The binder covered a patch of helices and loops on a HAD family hydrolase from a Micrarchaeota archaeon. Exposed aromatic and aliphatic side chains offered it places to pack, with a cluster of aspartates among them.

Target sequence: MVTMLFIFDFDSTLVNLDIPWGEVRKEIIAYGESEGFDIDPENHLVTISNHISDTPERKAEVDRIFRKYEKKAVEEGKFTVYAPTVPILSTLRNMGHKVAIASNNTEHTIKEILEAGEIPADAIRGRTSVERPKPFGDMINSLMEEFSSPKGETFMIGDNFWDEGAGAAAGIKTFIIKPGTLDISLFEGIL

Starting minibinder, 65 residues: MTEEEKKEKFKEKYKKVLENPEKEEKLSKFLKGPGAFNAVFHELKQMDYEEAVELFKENGIDLDE

The predicted pose of the binder on its target:
Amino acid sequence: MVTMLFIFDFDSTLVNLDIPWGEVRKEIIAYGESEGFDIDPENHLVTISNHISDTPERKAEVDRIFRKYEKKAVEEGKFTVYAPTVPILSTLRNMGHKVAIASNNTEHTIKEILEAGEIPADAIRGRTSVERPKPFGDMINSLMEEFSSPKGETFMIGDNFWDEGAGAAAGIKTFIIKPGTLDISLFEGIL
Amino acid sequence: MTEEEKKEKFKEKYKKVLENPEKEEKLSKFLKGPGAFNAVFHELKQMDYEEAVELFKENGIDLDE
Repeated sequence: MVTMLFIFDFDSTLVNLDIPWGEVRKEIIAYGESEGFDIDPENHLVTISNHISDTPERKAEVDRIFRKYEKKAVEEGKFTVYAPTVPILSTLRNMGHKVAIASNNTEHTIKEILEAGEIPADAIRGRTSVERPKPFGDMINSLMEEFSSPKGETFMIGDNFWDEGAGAAAGIKTFIIKPGTLDISLFEGIL
Repeated sequence: MTEEEKKEKFKEKYKKVLENPEKEEKLSKFLKGPGAFNAVFHELKQMDYEEAVELFKENGIDLDE
């Protein structure tokens, strides 16, 4: 039996994290305006955030705002574990394979939700675990190294082309699914 | 373009970014910025390929070279 490494994106693949993004956006804009920025409300939140984060102090405050909402969502239980998550991850592990998470959430947020949702995982990598988040291959490469898993026996599963980009950067096969639709039949050709 | 063709186009352009140290550095800085943390996670998942290309352009990363 060949031990394989299955690497999963977290949000929209295994769980749905319900962050009130409209409120986050309003607070980021309000902060930027209070600091003297003229903010284009049609810009994406990430663009606005990077624009106003021009000093270490502003970067820290922007980060604090994002982390506040992330932490609040976890503390208030505003996440849902998709029905297939625990059974499928457990099945893979019971077959002797390794299951890991590669997410652009912080490692802390991932750990909190894994514990609260009783989601089995052998390792995690968050945006705080590596130098470069997805779509770079850093998370996947780090996990392959940890488990000594060759590219041919390592798989990325996610729901967006950023996951596909990370898989391509690491040189592994990637499965793209629609949110919440993880199914064991996805792996028929390799199990 | 179909969604499949858009995805292949993205992969081709993304590989060129990885081969160009200047573009790679810009992308790395963008993704490590405060807005890239959870917002990258959420906003990018709401975007199709063309929207994502425009987001990169807004941040000085031209995938169409």

The binder's helices 1 and 2 lay over target P135 and F136, with helix 1 also reaching F161 and W162. Helix 3 met target W21, L45, V46 and the acidic pair D9 and D159, while helix 4 touched target H44 and T47.

Structures and outcomes alike were computed, with no assay behind them. Each variant was built on, and compared with, the best design so far, called the template.

## Variant 1: helices 1 and 3

A quick pass on F10Y, F37L, E43L and L44I suggested much weaker predicted binding. In the template, binder E43 hydrogen-bonded to the backbone of target L45 and V46, which a leucine side chain cannot do. The other substitutions altered residues resting against target F161, W162 and R127. The variant could not be placed reliably, so the cause remained uncertain.

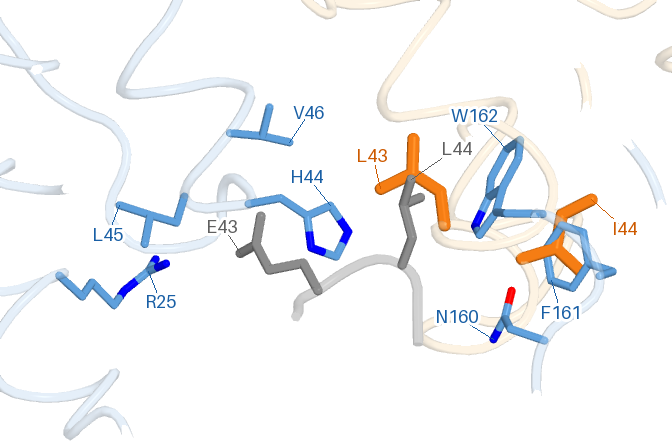
E43L and L44I overlaid on the template's pose near target L45, V46 and W162, with old side chains gray, new ones orange and target residues blue. Only one of the repeated predictions is pictured each time, with dashes for its possible hydrogen bonds; the discussion ignores those that don't recur across predictions.

## Variant 2: neighbors in helix 3

Basically, V40L with F41K left predicted binding about where it was. The longer L40 kept target V46 and reached W162. Binder F41 had no steady partner, whereas K41 formed salt bridges with target D9 and D159 and a hydrogen bond to the D11 backbone. Losses elsewhere, including binder K45's bridge to D9, may have offset those gains. The template stayed.

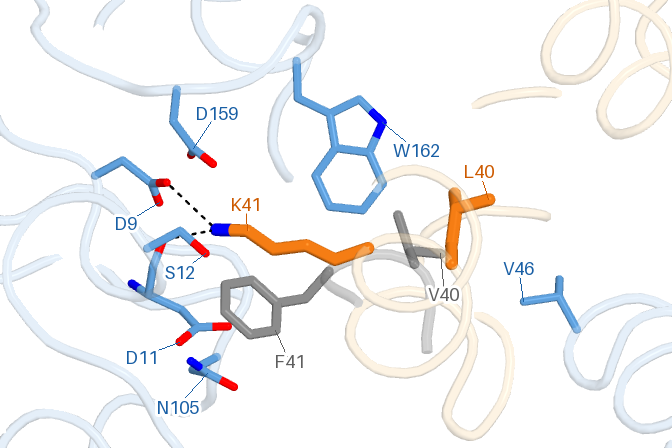
F41K and V40L beside target D9, D11, V46, D159 and W162.

## Variant 3: two phenylalanines

With F10L and F30H, modelled binding went down sharply. Binder F10 had rested on target F161 and W162, and binder F30 on target V46. No dependable pose emerged, but leucine lacks the broad ring and histidine is more polar, so either could have weakened the hydrophobic packing.

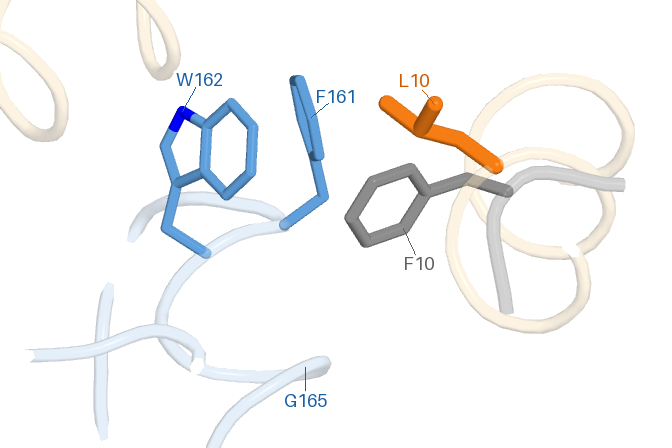
F10L overlaid on the template's pose near target F161, W162 and G165.

## Variant 4: helices 1 and 4

Y14N and A52L were tried, and binding dropped, per the model. Binder Y14 had packed against target P135 and G165 and hydrogen-bonded to the backbone of P135 and F136. Asparagine may have been too short for that job, or leucine too large where binder A52 met target F161. The new contacts were uncertain.

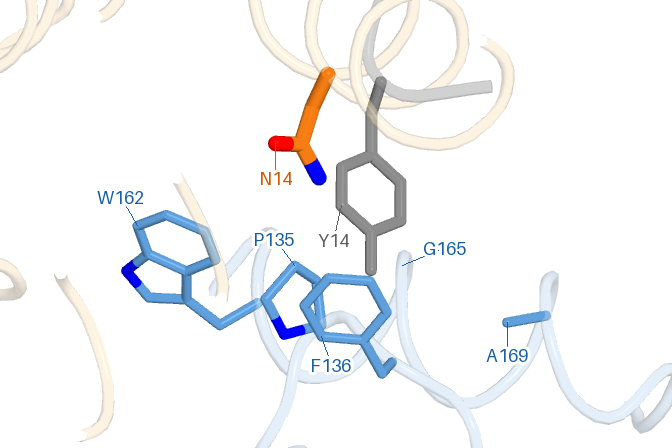
Y14N beside target P135, F136 and G165.

## Variant 5: two leucines

The variant with L27H and L55F was predicted to be strongly affinity-lowering. Binder L27 had touched target F136, and binder L55 had leaned on target H44 and V46. Added polarity at the first site or bulk at the second could explain the result, though there was no trustworthy pose to check.

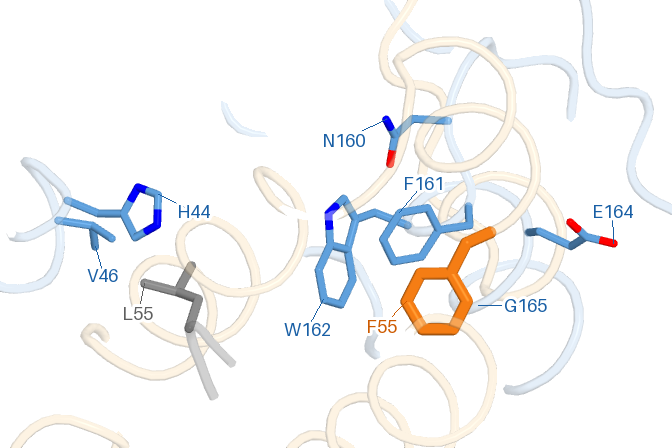
L55F overlaid on the template's pose near target H44, V46 and W162.

## Variant 6: helices 2 and 3

L31M with F41K: a better binder, by prediction. M31 kept the leucine's contacts with target P135 and F136 and extended to W162. K41 again paired its positive charge with target D9 and D159 and bonded to the D11 backbone. F41K had brought no net gain alongside V40L, so the flexible methionine may have mattered, but neither substitution was tested alone. Both entered the template.

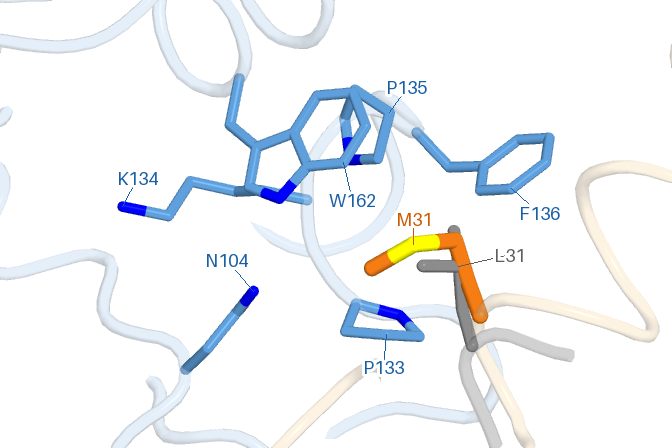
L31M among target P133, P135, F136 and W162.

## Variant 7: a loop and helix 3

On a quick computational pass, G35A with E43H seemed to hurt binding badly. The backbone of binder G35 had hydrogen-bonded to target N50, and alanine may have restricted that loop. Histidine was also an unlikely stand-in for the glutamate that gripped the backbone of target L45 and V46. The variant's placement was unresolved.

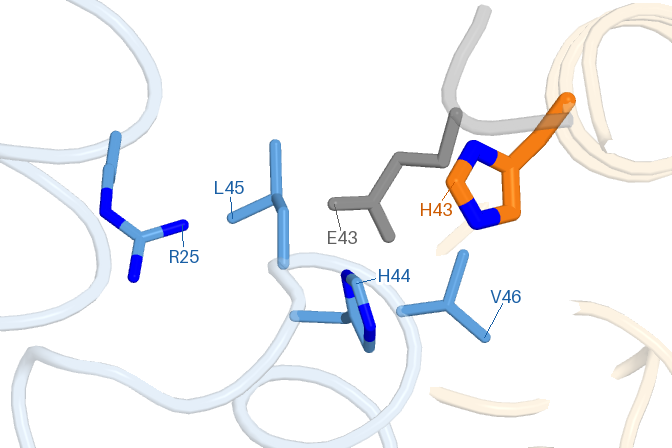
E43H overlaid on the template's pose near target H44, L45 and V46.

## Variant 8: two small extensions

Basically, F30Y with N59Q pushed predicted binding far downward. Y30 kept target V46 and added W162, while Q59 preserved the hydrogen bond to target T47, so the local contacts did not explain the fall. Elsewhere, binder K11 lost its salt bridge to target E164 and binder G35 its bond to target N50, hinting at a shifted fit.

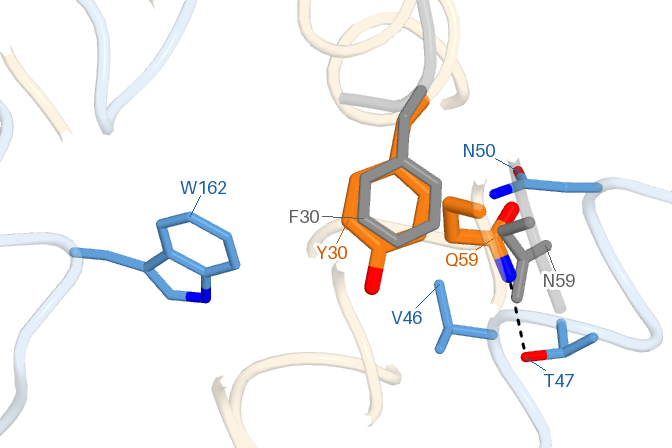
F30Y and N59Q beside target V46, T47, N50 and W162.

## Variant 9: positions 10 and 40

With F10K and V40A, computed binding went down. Binder F10 had packed against target F161, which K10 only grazed, and neighboring K11 lost its hold on target E164. A40 still reached target V46 and W162. The missing ring was therefore a plausible cause, though the smaller alanine could have contributed.

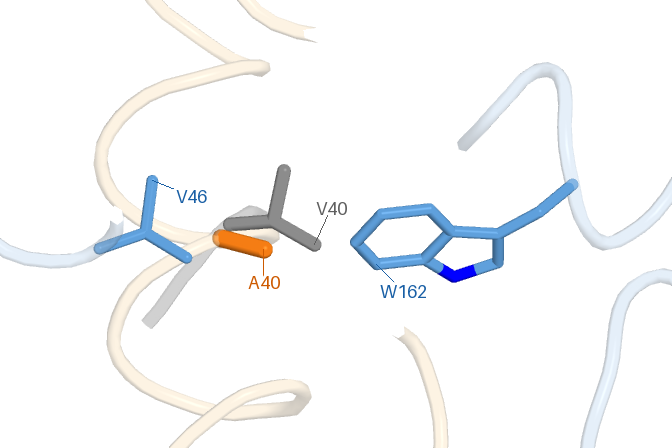
V40A beside target V46 and W162.

## Variant 10: helices 3 and 4

V40L and F56Y were tried, and binding rose, per the model. L40 touched target V46 and W162 as valine had, perhaps filling the space more fully. Binder F56 had rested on W162, whereas Y56 only brushed it and F161, and binder Y14 gained packing against target F161. The contacts did not settle which substitution helped. Both were carried forward.

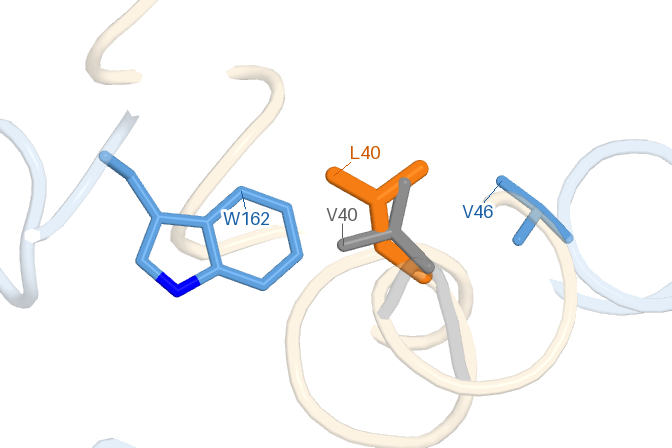
V40L beside target V46 and W162.

## Variant 11: in and around helix 3

The variant with M31Y, L40F, H42F and M47L was predicted to be strongly affinity-lowering, with no reliable pose. Rigid rings may have crowded the sites where binder M31 met target P133 and P135 and binder L40 met target V46 and W162. Phenylalanine also could not reproduce binder H42's hydrogen bond to target W21, and M47L altered a residue touching target H44.

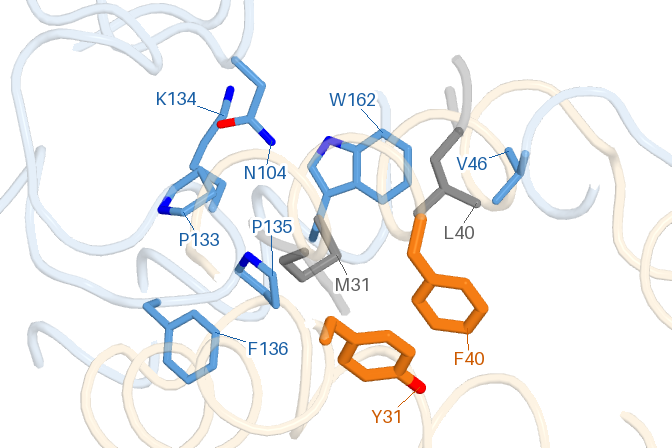
M31Y and L40F overlaid on the template's pose near target V46, P133, P135 and W162.

## Variant 12: an isomer and a charge swap

L27I with E51K: a far worse binder, by prediction. Binder L27 had lain against target F136, and isoleucine, which branches closer to the backbone, may have fitted poorly. Binder E51 had no steady target contact, but reversing its charge could have disturbed the binder itself. The pose was too uncertain to distinguish these explanations.

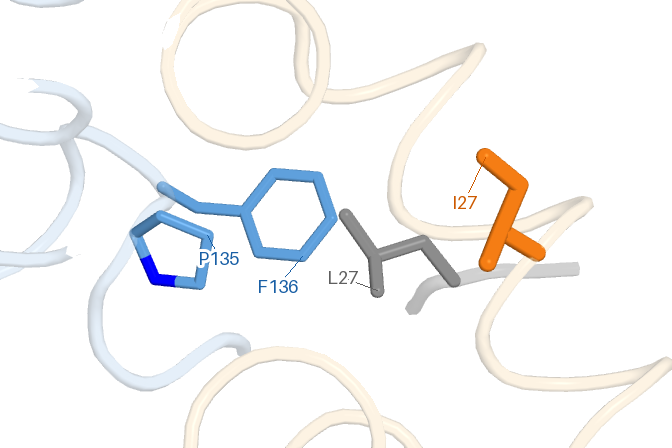
L27I overlaid on the template's pose near target P135 and F136.

## Variant 13: positions 31 and 44

A quick pass on M31E and L44I pointed to much weaker predicted binding. Glutamate put a charge where methionine had met the nonpolar rings of target P133 and P135, probably an unfavorable trade. L44I reshaped a side chain resting on target F161 and W162, and had also been part of the steep drop in variant 1. No new contacts could be assigned.

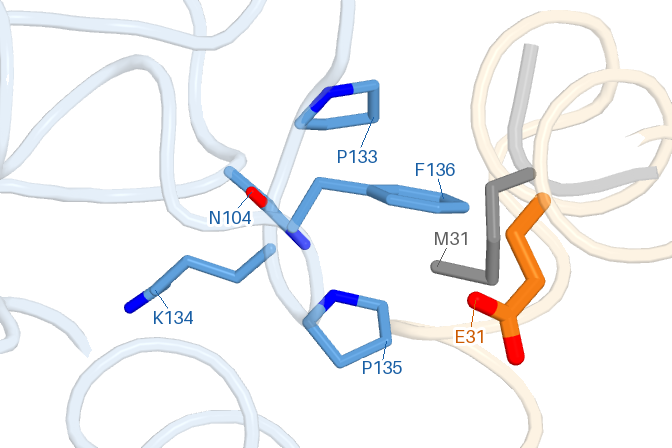
M31E overlaid on the template's pose near target P133, P135 and F136.

## Variant 14: from helix 2 to helix 4

Basically, K32R, G33A, A39P and N59E pushed modelled binding steeply downward and left the pose unresolved. Binder A39 had nestled against target L45 and F66, and proline there may have distorted helix 3. The other substitutions put at risk K32's salt bridge to target E131, the flexibility of the G33 loop, and N59's hydrogen bonds to target T47 and N50.

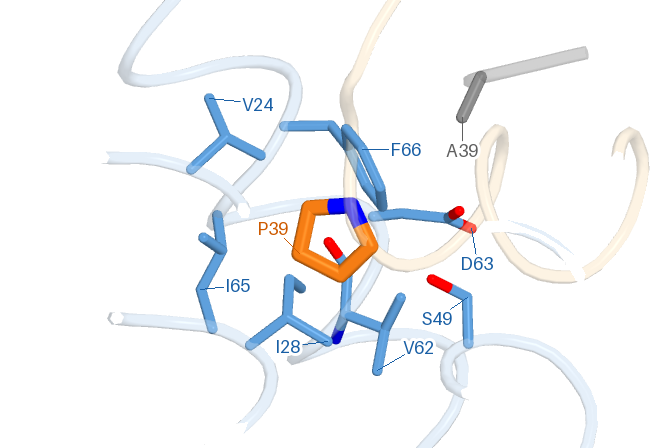
A39P overlaid on the template's pose near target S49, V62 and F66.

## Variant 15: helix 1 and the middle of helix 3

With K11L, N38Q, L40F and K41Y, predicted binding went far down. Replacing the lysines removed the charges that had paired with target E164, D9 and D159, a likely cost. L40F again added bulk beside target V46 and W162, while N38Q lengthened a residue bonded to target D63. Without a credible pose, their shares were unclear.

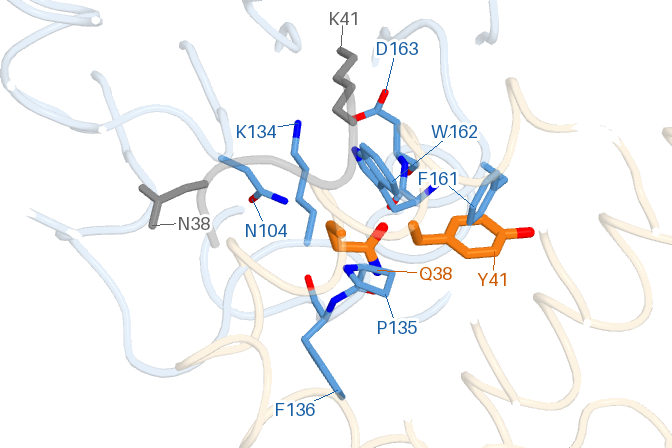
K41Y and N38Q overlaid on the template's pose, with target N104, P135, F161 and W162.

## Variant 16: across three helices

V17A, L18K, M31L and N38Q were tried, and binding held roughly steady, per the model. Position 17 had no steady target contact before or after. K18 kept target P135, added F136 and bonded to the backbone of P135 and G165, while L31 kept target P133 and traded P135 for W162. Q38 left target D63 and F66 for W21 and E70. These exchanges may have balanced out, and the template stayed.

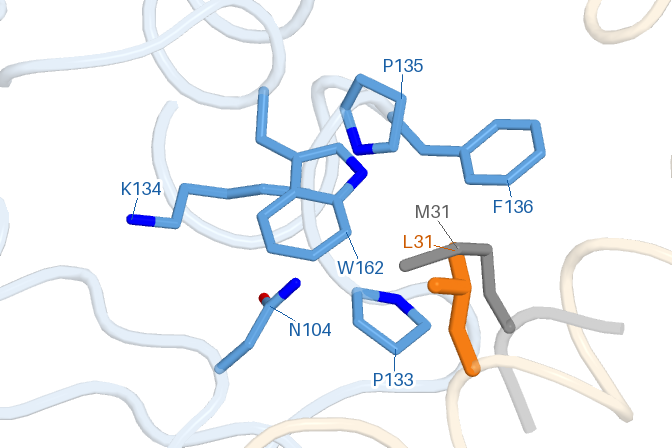
M31L among target P133, P135 and W162.

## Variant 17: positions 18, 28, 36 and 38

The variant with L18M, S28I, A36T and N38Q was predicted to be affinity-enhancing. M18 touched target F136 as well as P135, and I28 offered target R132 and F136 more nonpolar surface than serine had. T36 packed against target V46, which alanine had only skimmed. Q38 exchanged a hydrogen bond to target D63 for one to E70 and rested on W21. Fuller packing plausibly helped, although no substitution was isolated. All four were kept.

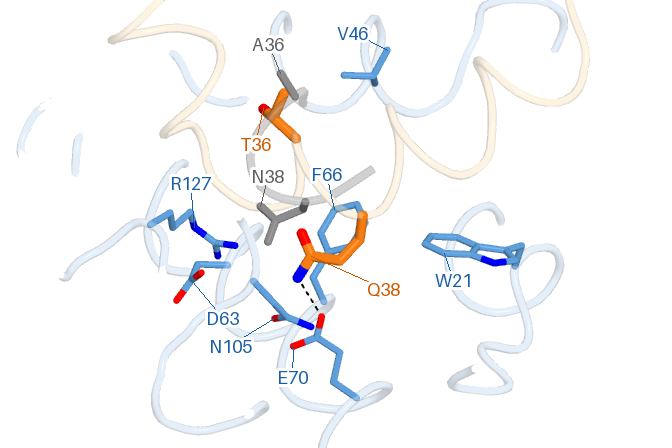
N38Q and A36T beside target W21, V46, D63 and E70.

## The resulting design

Variant 17 was the best overall, with far better predicted binding than the start. It carried L18M, S28I, L31M, A36T, N38Q, V40L, F41K and F56Y.

Final sequence: MTEEEKKEKFKEKYKKVMENPEKEEKLIKFMKGPGTFQALKHELKQMDYEEAVELYKENGIDLDE

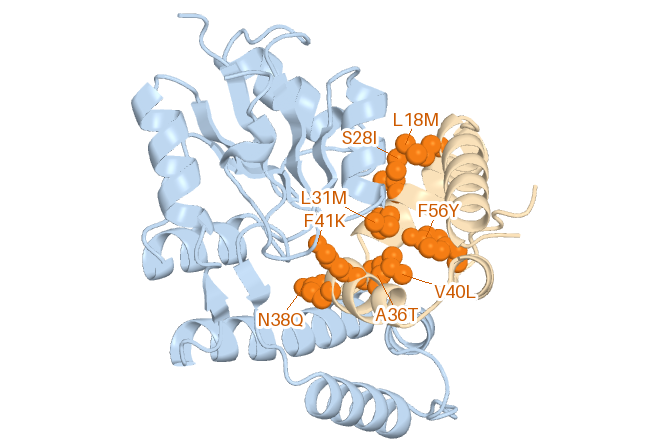
The whole final complex, with the target pale blue, the binder pale orange and side chains that differ from the start as orange spheres.

## What this target wants

Because substitutions came in groups, the preferences at single positions remained inferences. The predictions favored nonpolar cover over target P135 and F136, supplied by binder Y14, M18, L27 and I28. Around target V46, F161 and W162, they favored phenylalanines at binder positions 10 and 30, leucines at 40, 44 and 55, and methionine at 31, where leucine also appeared tolerable.

The favored polar anchors were a lysine at binder position 41 for target D9 and D159, a glutamate at 43 for the backbone of target L45 and V46, and a histidine at 42 for target W21. The best design also paired binder K11, Q38 and N59 with target E164, E70 and T47, respectively.

Predicted binding fell in variants that removed the charged anchors, put polar residues on the hydrophobic patches, placed rings at binder positions 31, 40 or 55, replaced the loop glycines or introduced proline into helix 3. Even conservative changes such as F30Y with N59Q could be costly. Overall, the predictions favored modest gains in aliphatic packing around well-matched charges and hydrogen bonds.